The target is a DUF3630 family protein from Dyella.

Target sequence: MEQFVVRSAVASSDRPTLKFLGDHRAPGFPGVLAILEGRLSGFRTSGSWPAPDDFLWTCSYDGGSFELSDDWGGLFILPLSAAERVLDEVSEALVASGSFERTTEND

Starting nanobody, numbered sequentially along the chain: EVQLVESGGGVVQPGGSLRLSCVASRITKSLFLMAWYRQTPGNQRDWLATINSDGNTGYADSVKGRFTVSRDNAKNTVYLQMNSLRPEDTALYYCRDFFTNYWGQGTLVTVSS

Predicted complex (target, then binder):
């Protein structure tokens, strides 16, 4: 069971984010894109790599849009629209998958 | 479930070439969002190359110009063509599906004189 937190943006308190805990690049870490694709209605995504070994997935679904940012600093969901709704619905999808649980610890 | 199987590893001399294959069992979206990594004992897995669903590729500086990633959608296979191999390319080579975060078991490449 992997964990995630929802917290204020690192640089600004008016942009909350979701951060996955644990080693998101290890074998056996749950496939976040596959979970969200299966649970968020209208899910679409495209990937890019803005720097070596940095990956950015632009995601949209019926409830809004967000980025999934994957680098050695961490794995994050960064809302692009409807931040509170996106984080609530993404959190629900992750928990419902049985692979993740939400925690309140600061990281 | 999706499984990834790497093959094509072996022993080659410096300056030689190998082509690695990564076959996805069952057709999945993951075939289109694949990367190659390698690992030496005691170290993290190093990213080498990525290919996305549109066929766009990216490479680590250490292999750019020597390694080429490609795909064959009809065979659910991604390839890594490795040319001008060096002893420091000796490693266990993995493919990774970003969509599921599944990794293959690895295929060993040994470059020795």
């Amino acid at each position: 069971m992997e964990q995630f937190v929802v917290r204020s943006a690192v640089a600004s308190s008016d942009r909350p984010t979701l951060k996955f805990l644990g080693d998101h690049r290890a074998p056996g870490f749950p496939g976040v894109l596959a979970i969200l694709e299966g649970r968020l209605s209208g899910f679409r995504t495209s990937g890019s790599w803005p720097a070596p070994d940095d990956f950015l997935w632009t995601c949209s679904y019926d409830g809004g849009s967000f980025e999934l940012s994957d680098d050695w600093g961490g794995l994050f969901i960064l809302p692009l629209s409807a931040a509170e709704r996106v984080l609530d619905e993404v959190s629900e999808a992750l928990v419902a998958s049985g692979s993740f649980e939400r925690t309140t610890e600061n990281d | 479930e999706v499984q990834l199987v790497e093959s094509g590893g072996g022993v080659v001399q410096p300056g030689g070439s190998l082509r690695l294959s990564c076959v996805a069992s069952r057709i999945t979206k993951s075939l289109f969002l694949m990367a190659w990594y390698r690992q030496t004992p005691g170290n993290q897995r190093d990213w080498l190359a990525t290919i996305n669903s549109d066929g766009n590729t990216g490479y680590a500086d250490s292999v750019k110009g020597r390694f080429t990633v490609s795909r064959d959608n009809a065979k659910n296979t991604v390839y890594l063509q490795m040319n001008s191999l060096r002893p420091e390319d000796t490693a266990l080579y993995y493919c990774r599906d970003f969509f599921t975060n599944y990794w293959g078991q690895g295929t060993l490449v040994t470059v020795s004189s």

Every structure and outcome here is computed rather than measured, and each effect comes from comparing predicted interfaces.

The first variant makes the CDR3 edits F99G and T100I, and predicted binding worsens. In the starting design, our initial template, F99 rests against the target's L33, A34 and E37 and forms a backbone hydrogen bond with A34, while T100 forms one with target G31. The variant cannot be placed reliably on the target. Glycine removes the ring and loosens the backbone, a plausible cost, though T100I may contribute.

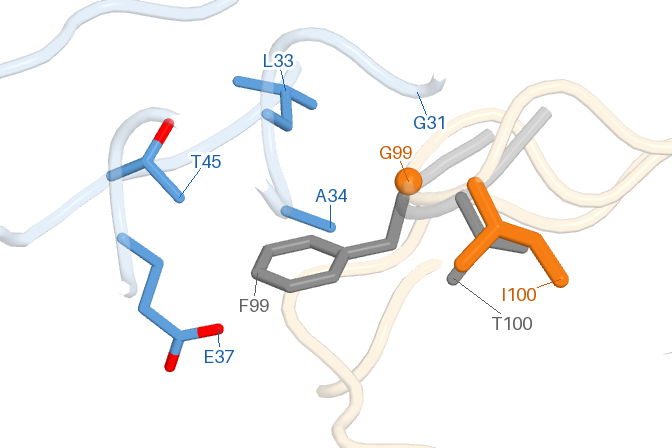
F99G and T100I near target G31, L33, A34 and E37, with old side chains gray, new ones orange and target residues blue. Each close-up shows one of several predicted models, with close polar atoms joined by dashes; the discussion ignores those that don't recur across predictions.

Modeling suggests that, with L33V in CDR1 and F99S, the binder loses affinity. The binder's L33 had leaned on target W57, and F99 on the helix carrying target A34 and E37. Both replacements are smaller and probably cover less surface, but the model is too uncertain to show new contacts.

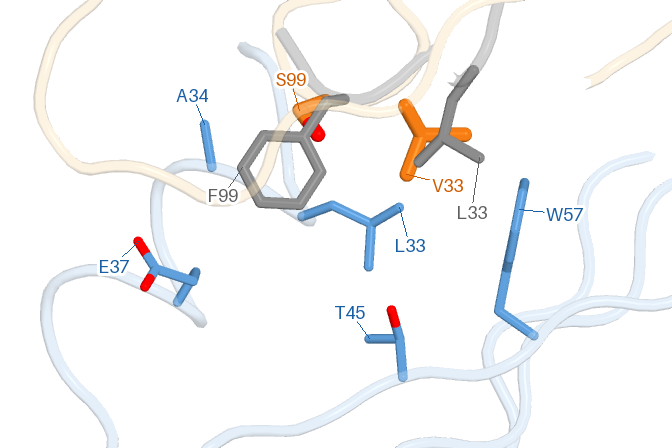
F99S and L33V near target L33, A34, E37 and W57.

Note L33D with F99W: the pair improves predicted affinity and becomes the template. Binder D33 hydrogen-bonds to target W57, whose indole NH is a natural partner for a carboxylate. W99 keeps the backbone bond to target A34 and the contacts with target L33 and E37, and its larger ring reaches target F43 and T45. Either gain could account for the result.

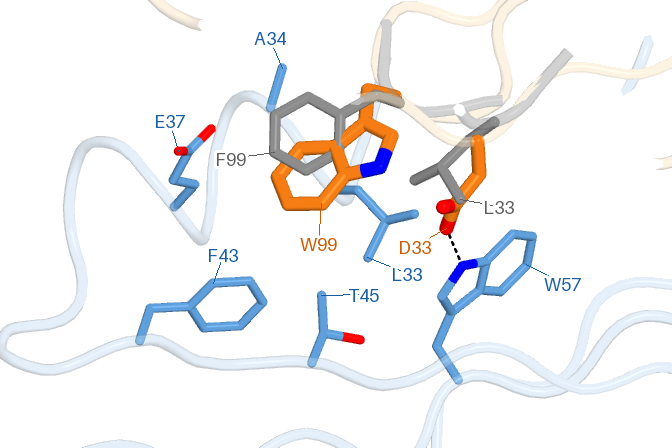
F99W and L33D with target L33, E37, F43, T45 and W57.

Next come K29S in CDR1 and G58I in CDR2, and predicted binding improves, so both are kept. Binder K29 only grazed target E37 in the template, as does serine. Isoleucine supplies a side chain where glycine had none and settles against target P50, A51 and P52, a nonpolar stretch suited to it. Nearby, binder T50 and N52 leave target W49, with T50 meeting target P50 and N52 bonding to the backbone of target S48. CDR2 is the likelier source of the gain.

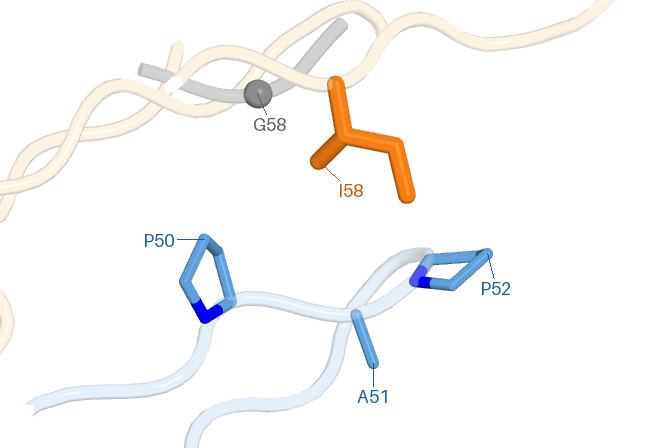
G58I beside target P50, A51 and P52.

Modeling suggests that the binder gains affinity with T28I and F32L in CDR1 plus D54G and N56I in CDR2. Binder positions 28, 32 and 54 make no consistent contact before or after, and position 56 just brushes target P50 either way. The contacts do not explain the gain, but all four edits join the template.

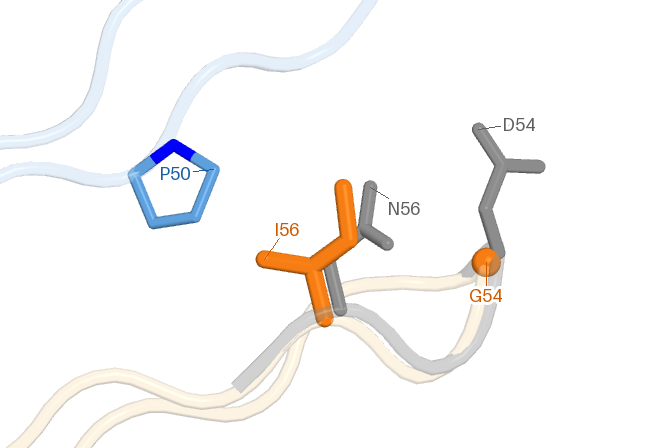
N56I and D54G, with target P50.

Note I56Y with W99V: predicted affinity weakens sharply. Binder Y56 makes fuller contact with target P50. V99 keeps the backbone bond to target A34 and touches target L33 and A34, but falls short of E37, F43 and T45. That lost reach probably outweighs anything the tyrosine adds.

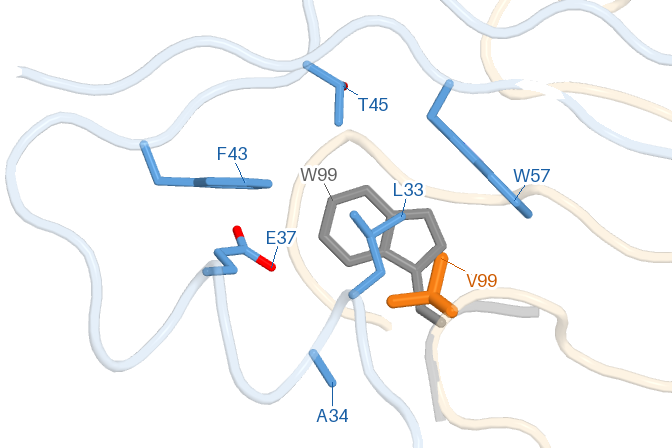
W99V with target L33, A34, E37, F43 and T45.

For D33E and T50V, predicted binding is far worse. Binder E33 retains the contacts with target F55 and W57 and adds a hydrogen bond to target S48. V50 touches target P50 and F55 just as threonine did, and binder W99 even gains a bond to target E37. These contacts do not account for the loss, a reminder that added hydrogen bonds need not make a better design.

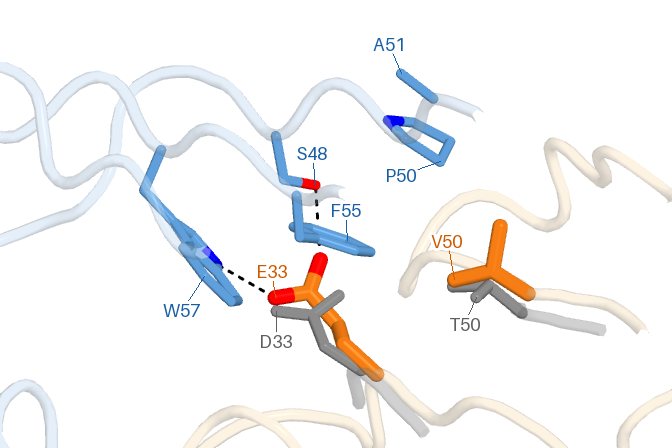
D33E and T50V among target S48, P50, F55 and W57.

Modeling suggests that N52R and W99Y cost the binder much of its affinity. In the template, binder N52 hydrogen-bonds to target S48 and lies against target P50 and F55, while W99 spans from target L33 to T45. No dependable complex emerges. Arginine may be too long for the asparagine's place, and tyrosine may fill the tryptophan's place poorly.

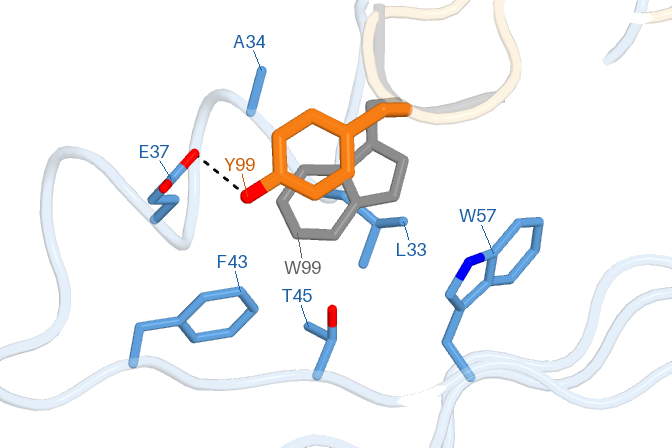
W99Y near target L33, E37, F43 and T45.

Note I58V with W99N: expected affinity falls steeply, and the binder's position becomes uncertain. Valine trims only a methyl group from the side chain touching target A51 and P52. Asparagine puts a small polar amide where a broad ring met target L33 and F43, making it the stronger suspect.

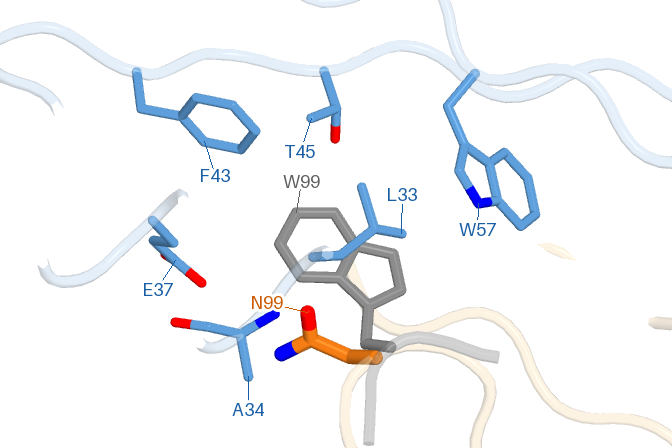
W99N near target L33, E37, F43 and T45.

The next edits are I56L and R96I, and predicted binding worsens. Binder L56 sits more fully against target P50. R96, in CDR3, had formed a salt bridge with target D70 and lain against target R25 despite their like charges, whereas I96 makes no lasting contact. Binder F98 also loses target D70, and framework W103 loses its bond to the backbone of target R25. The arginine seems to help organize this patch.

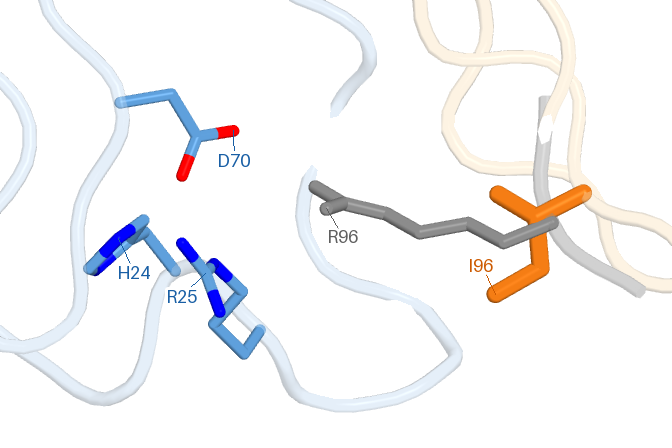
R96I with target H24, R25 and D70.

Modeling suggests that, with T50S and I58V, the binder gains affinity, and this variant becomes the template. Binder S50 keeps target F55 but releases P50, while V58 adds target P50 to A51 and P52. Slightly smaller side chains may let CDR2 sit more snugly on the prolines. Valine's acceptance here also points to W99N as the trouble in their earlier pairing.

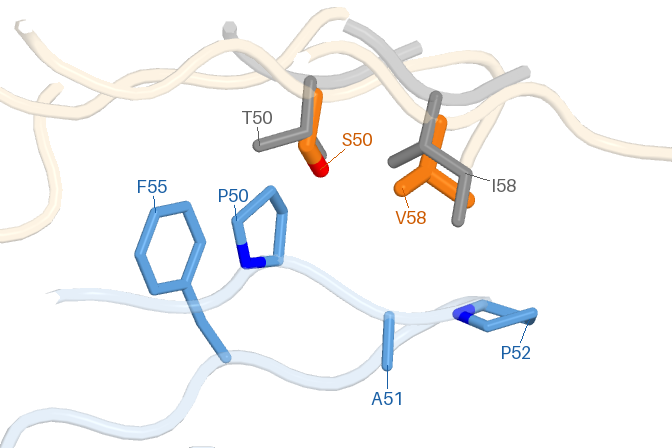
I58V and T50S with target P50, A51, P52 and F55.

Note S50T with I56G: predicted affinity weakens. The restored binder T50 touches target P50 again, alongside F55. Binder I56, which in this template rests against target P50, gives way to a glycine that hardly reaches it. Lost nonpolar cover is a reasonable explanation, although the threonine may also matter.

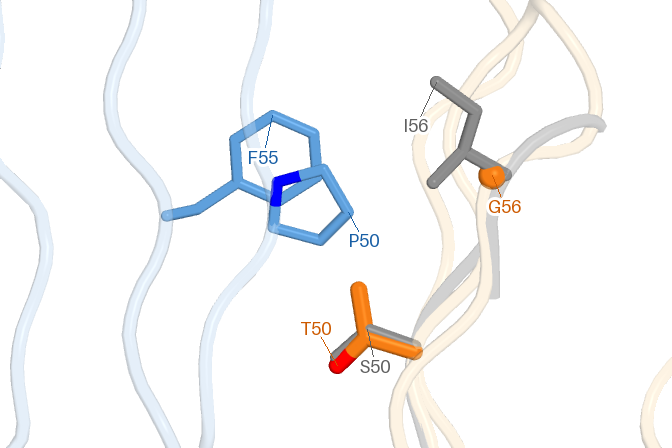
S50T and I56G with target P50 and F55.

With W99H and T100M, predicted binding worsens greatly. Binder H99 keeps target L33 and the backbone bond to A34 but loses E37, F43 and T45. M100 touches target A34, yet the backbone bond to target G31 disappears. Farther off, binder D33 and S50 lose target F55, suggesting that a poorer CDR3 fit shifts the whole binder.

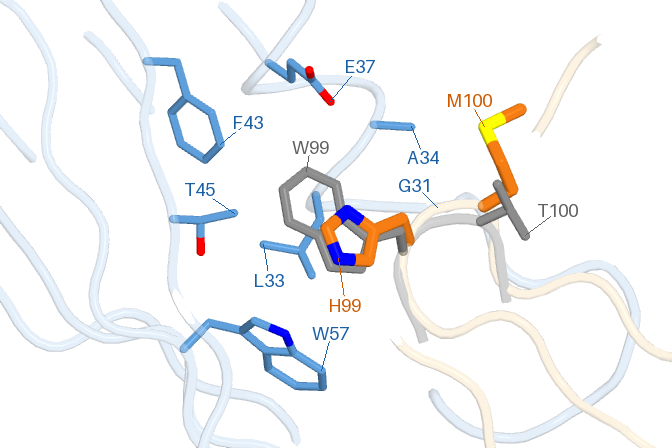
W99H and T100M with target G31, L33, A34, E37, F43 and T45.

Modeling suggests a large loss of affinity upon N52Y, R96Y, T100Y and N101W, with no trustworthy placement of the binder. The original residues all made polar contacts with the target: N52 with the S48 backbone, R96 with D70, T100 with the G31 backbone, and N101 with the backbone of A26 and F29. Bulky rings probably crowd these sites, but no single edit can be blamed.

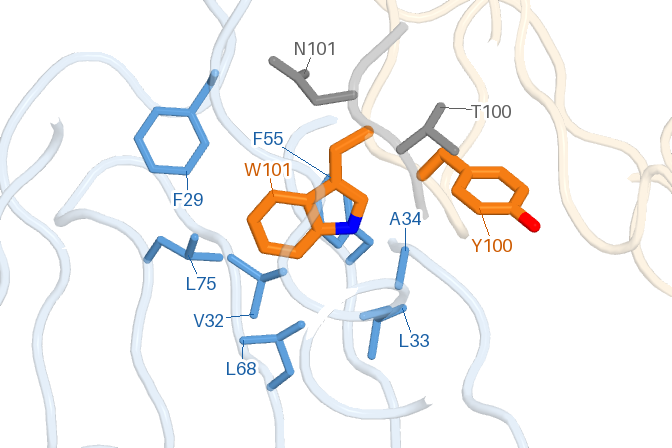
N101W and T100Y near target F29, V32, L33 and A34.

Note D33M with F98L in CDR3: computed affinity drops sharply. Binder M33 spreads across target S48, W49, P50, F55 and W57 but gives up the hydrogen bond to W57. L98 keeps target F55 while losing W57 and D70, and binder S50 and N52 come away from F55. Broader nonpolar contact apparently cannot replace the hydrogen bond and the aromatic ring together.

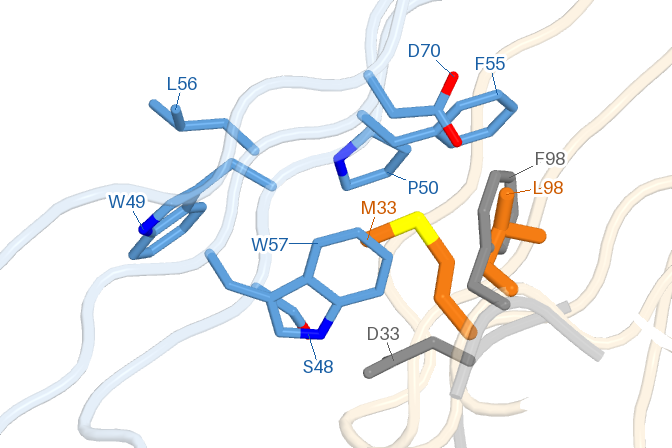
D33M and F98L with target S48, W49, P50, F55, W57 and D70.

For V58F and R96A, predicted binding is much worse, and the model cannot settle on an arrangement. Alanine cannot make the binder's salt bridge to target D70, echoing R96I. Phenylalanine may also be too bulky where valine fitted against target P50, A51 and P52.

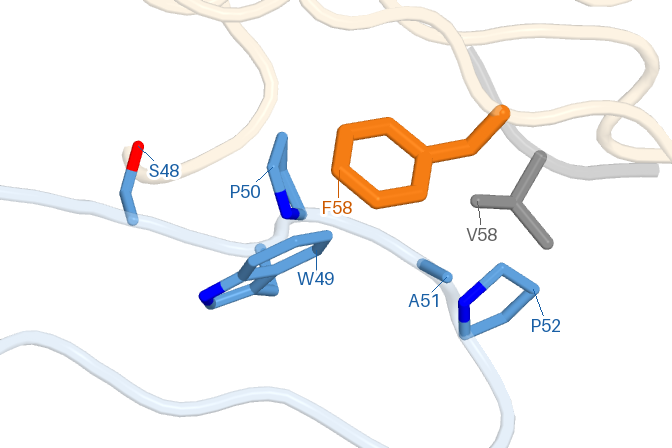
V58F near target P50, A51 and P52.

Modeling suggests that N52D and S53P, both in CDR2, greatly reduce affinity. Binder N52 had bonded to the backbone of target S48 and touched target P50 and F55, while S53 skimmed S48. Neither replacement holds a contact, and binder I56 loses target P50. Aspartate lacks the amide's hydrogen-bond donor and proline restricts the backbone, so either could unseat the loop.

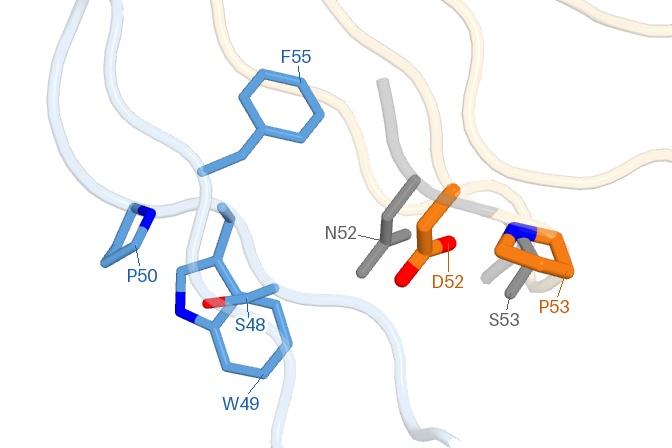
N52D and S53P near target S48, P50 and F55.

Note V58K with W99F: predicted affinity is far lower. Binder K58 still touches target P50 and A51 but loses P52, and brings a charge to a nonpolar patch. F99 meets target L33, A34 and E37 without reaching F43 or T45. The bonds from binder T100 and W103 to the target backbone vanish too, so both CDR2 and CDR3 appear less well seated.

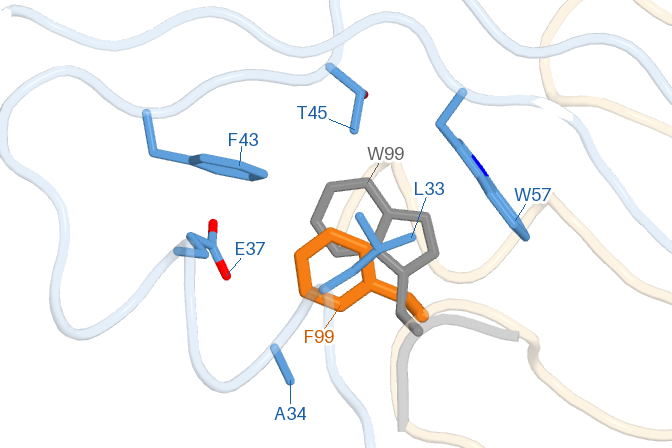
W99F with target L33, A34, E37, F43 and T45.

With N52L and R96Y, predicted binding worsens markedly. Leucine's side chain cannot hydrogen-bond, and binder L52 leaves target S48, P50 and F55 for W49. Y96 holds neither target D70 nor R25. Binder S50 and I56 also lose target F55 and P50, respectively, consistent with an interface that slips when polar anchors go.

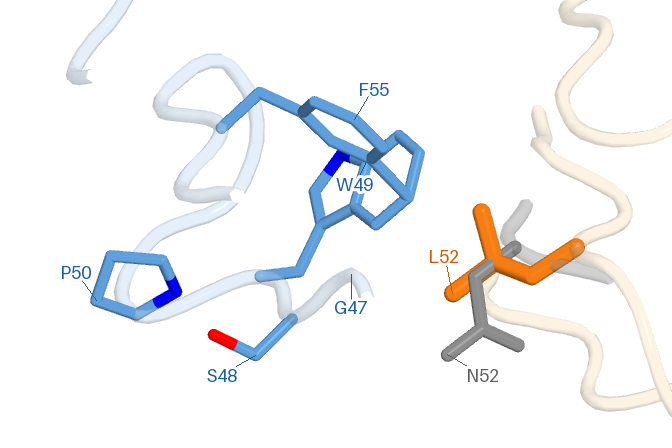
N52L with target S48, W49, P50 and F55.

The best design overall is the template reached with T50S and I58V. It differs from the start by T28I, K29S, F32L, L33D, T50S, D54G, N56I, G58V and F99W, and is predicted to bind far better, with a confidently modeled interface.

Final sequence: EVQLVESGGGVVQPGGSLRLSCVASRIISSLLDMAWYRQTPGNQRDWLASINSGGITVYADSVKGRFTVSRDNAKNTVYLQMNSLRPEDTALYYCRDFWTNYWGQGTLVTVSS

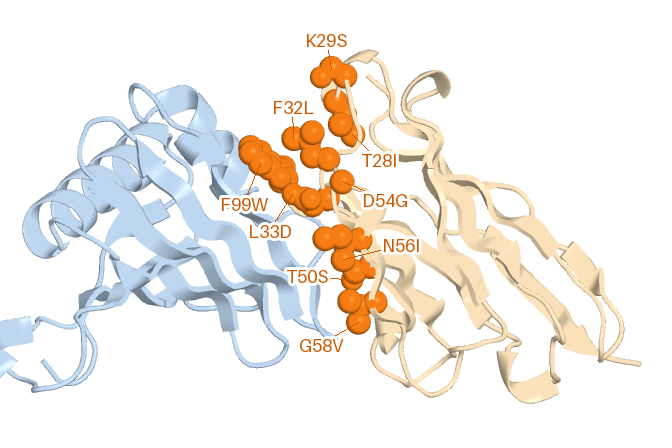
The final complex, with the target pale blue, the binder pale orange and side chains that differ from the start as orange spheres.

Because edits came in groups, the preferences at individual positions are inferences. In CDR3, the predictions favor tryptophan at binder position 99, broad enough to span target L33, E37, F43 and T45. They also favor keeping R96 for its salt bridge to target D70, aromatic F98 against target F55 and W57, and T100 and N101 bonded to the backbone of the target's A26 to G31 loop. The binder's framework supports these, with W47 against target P52 and D53, and R45 and W103 against target P27.

In CDR1 and CDR2, the predictions favor short polar side chains at binder positions 33, 50 and 52: aspartate to bond with target W57, serine beside target F55, and asparagine to bond with the target S48 backbone. Over target P50, A51 and P52 they favor aliphatic residues, isoleucine at binder 56 and valine at 58. They argue against shrinking W99, removing the charge of R96, replacing N52, lengthening D33, or putting a ring or a positive charge at binder 58, even when an edit adds contacts.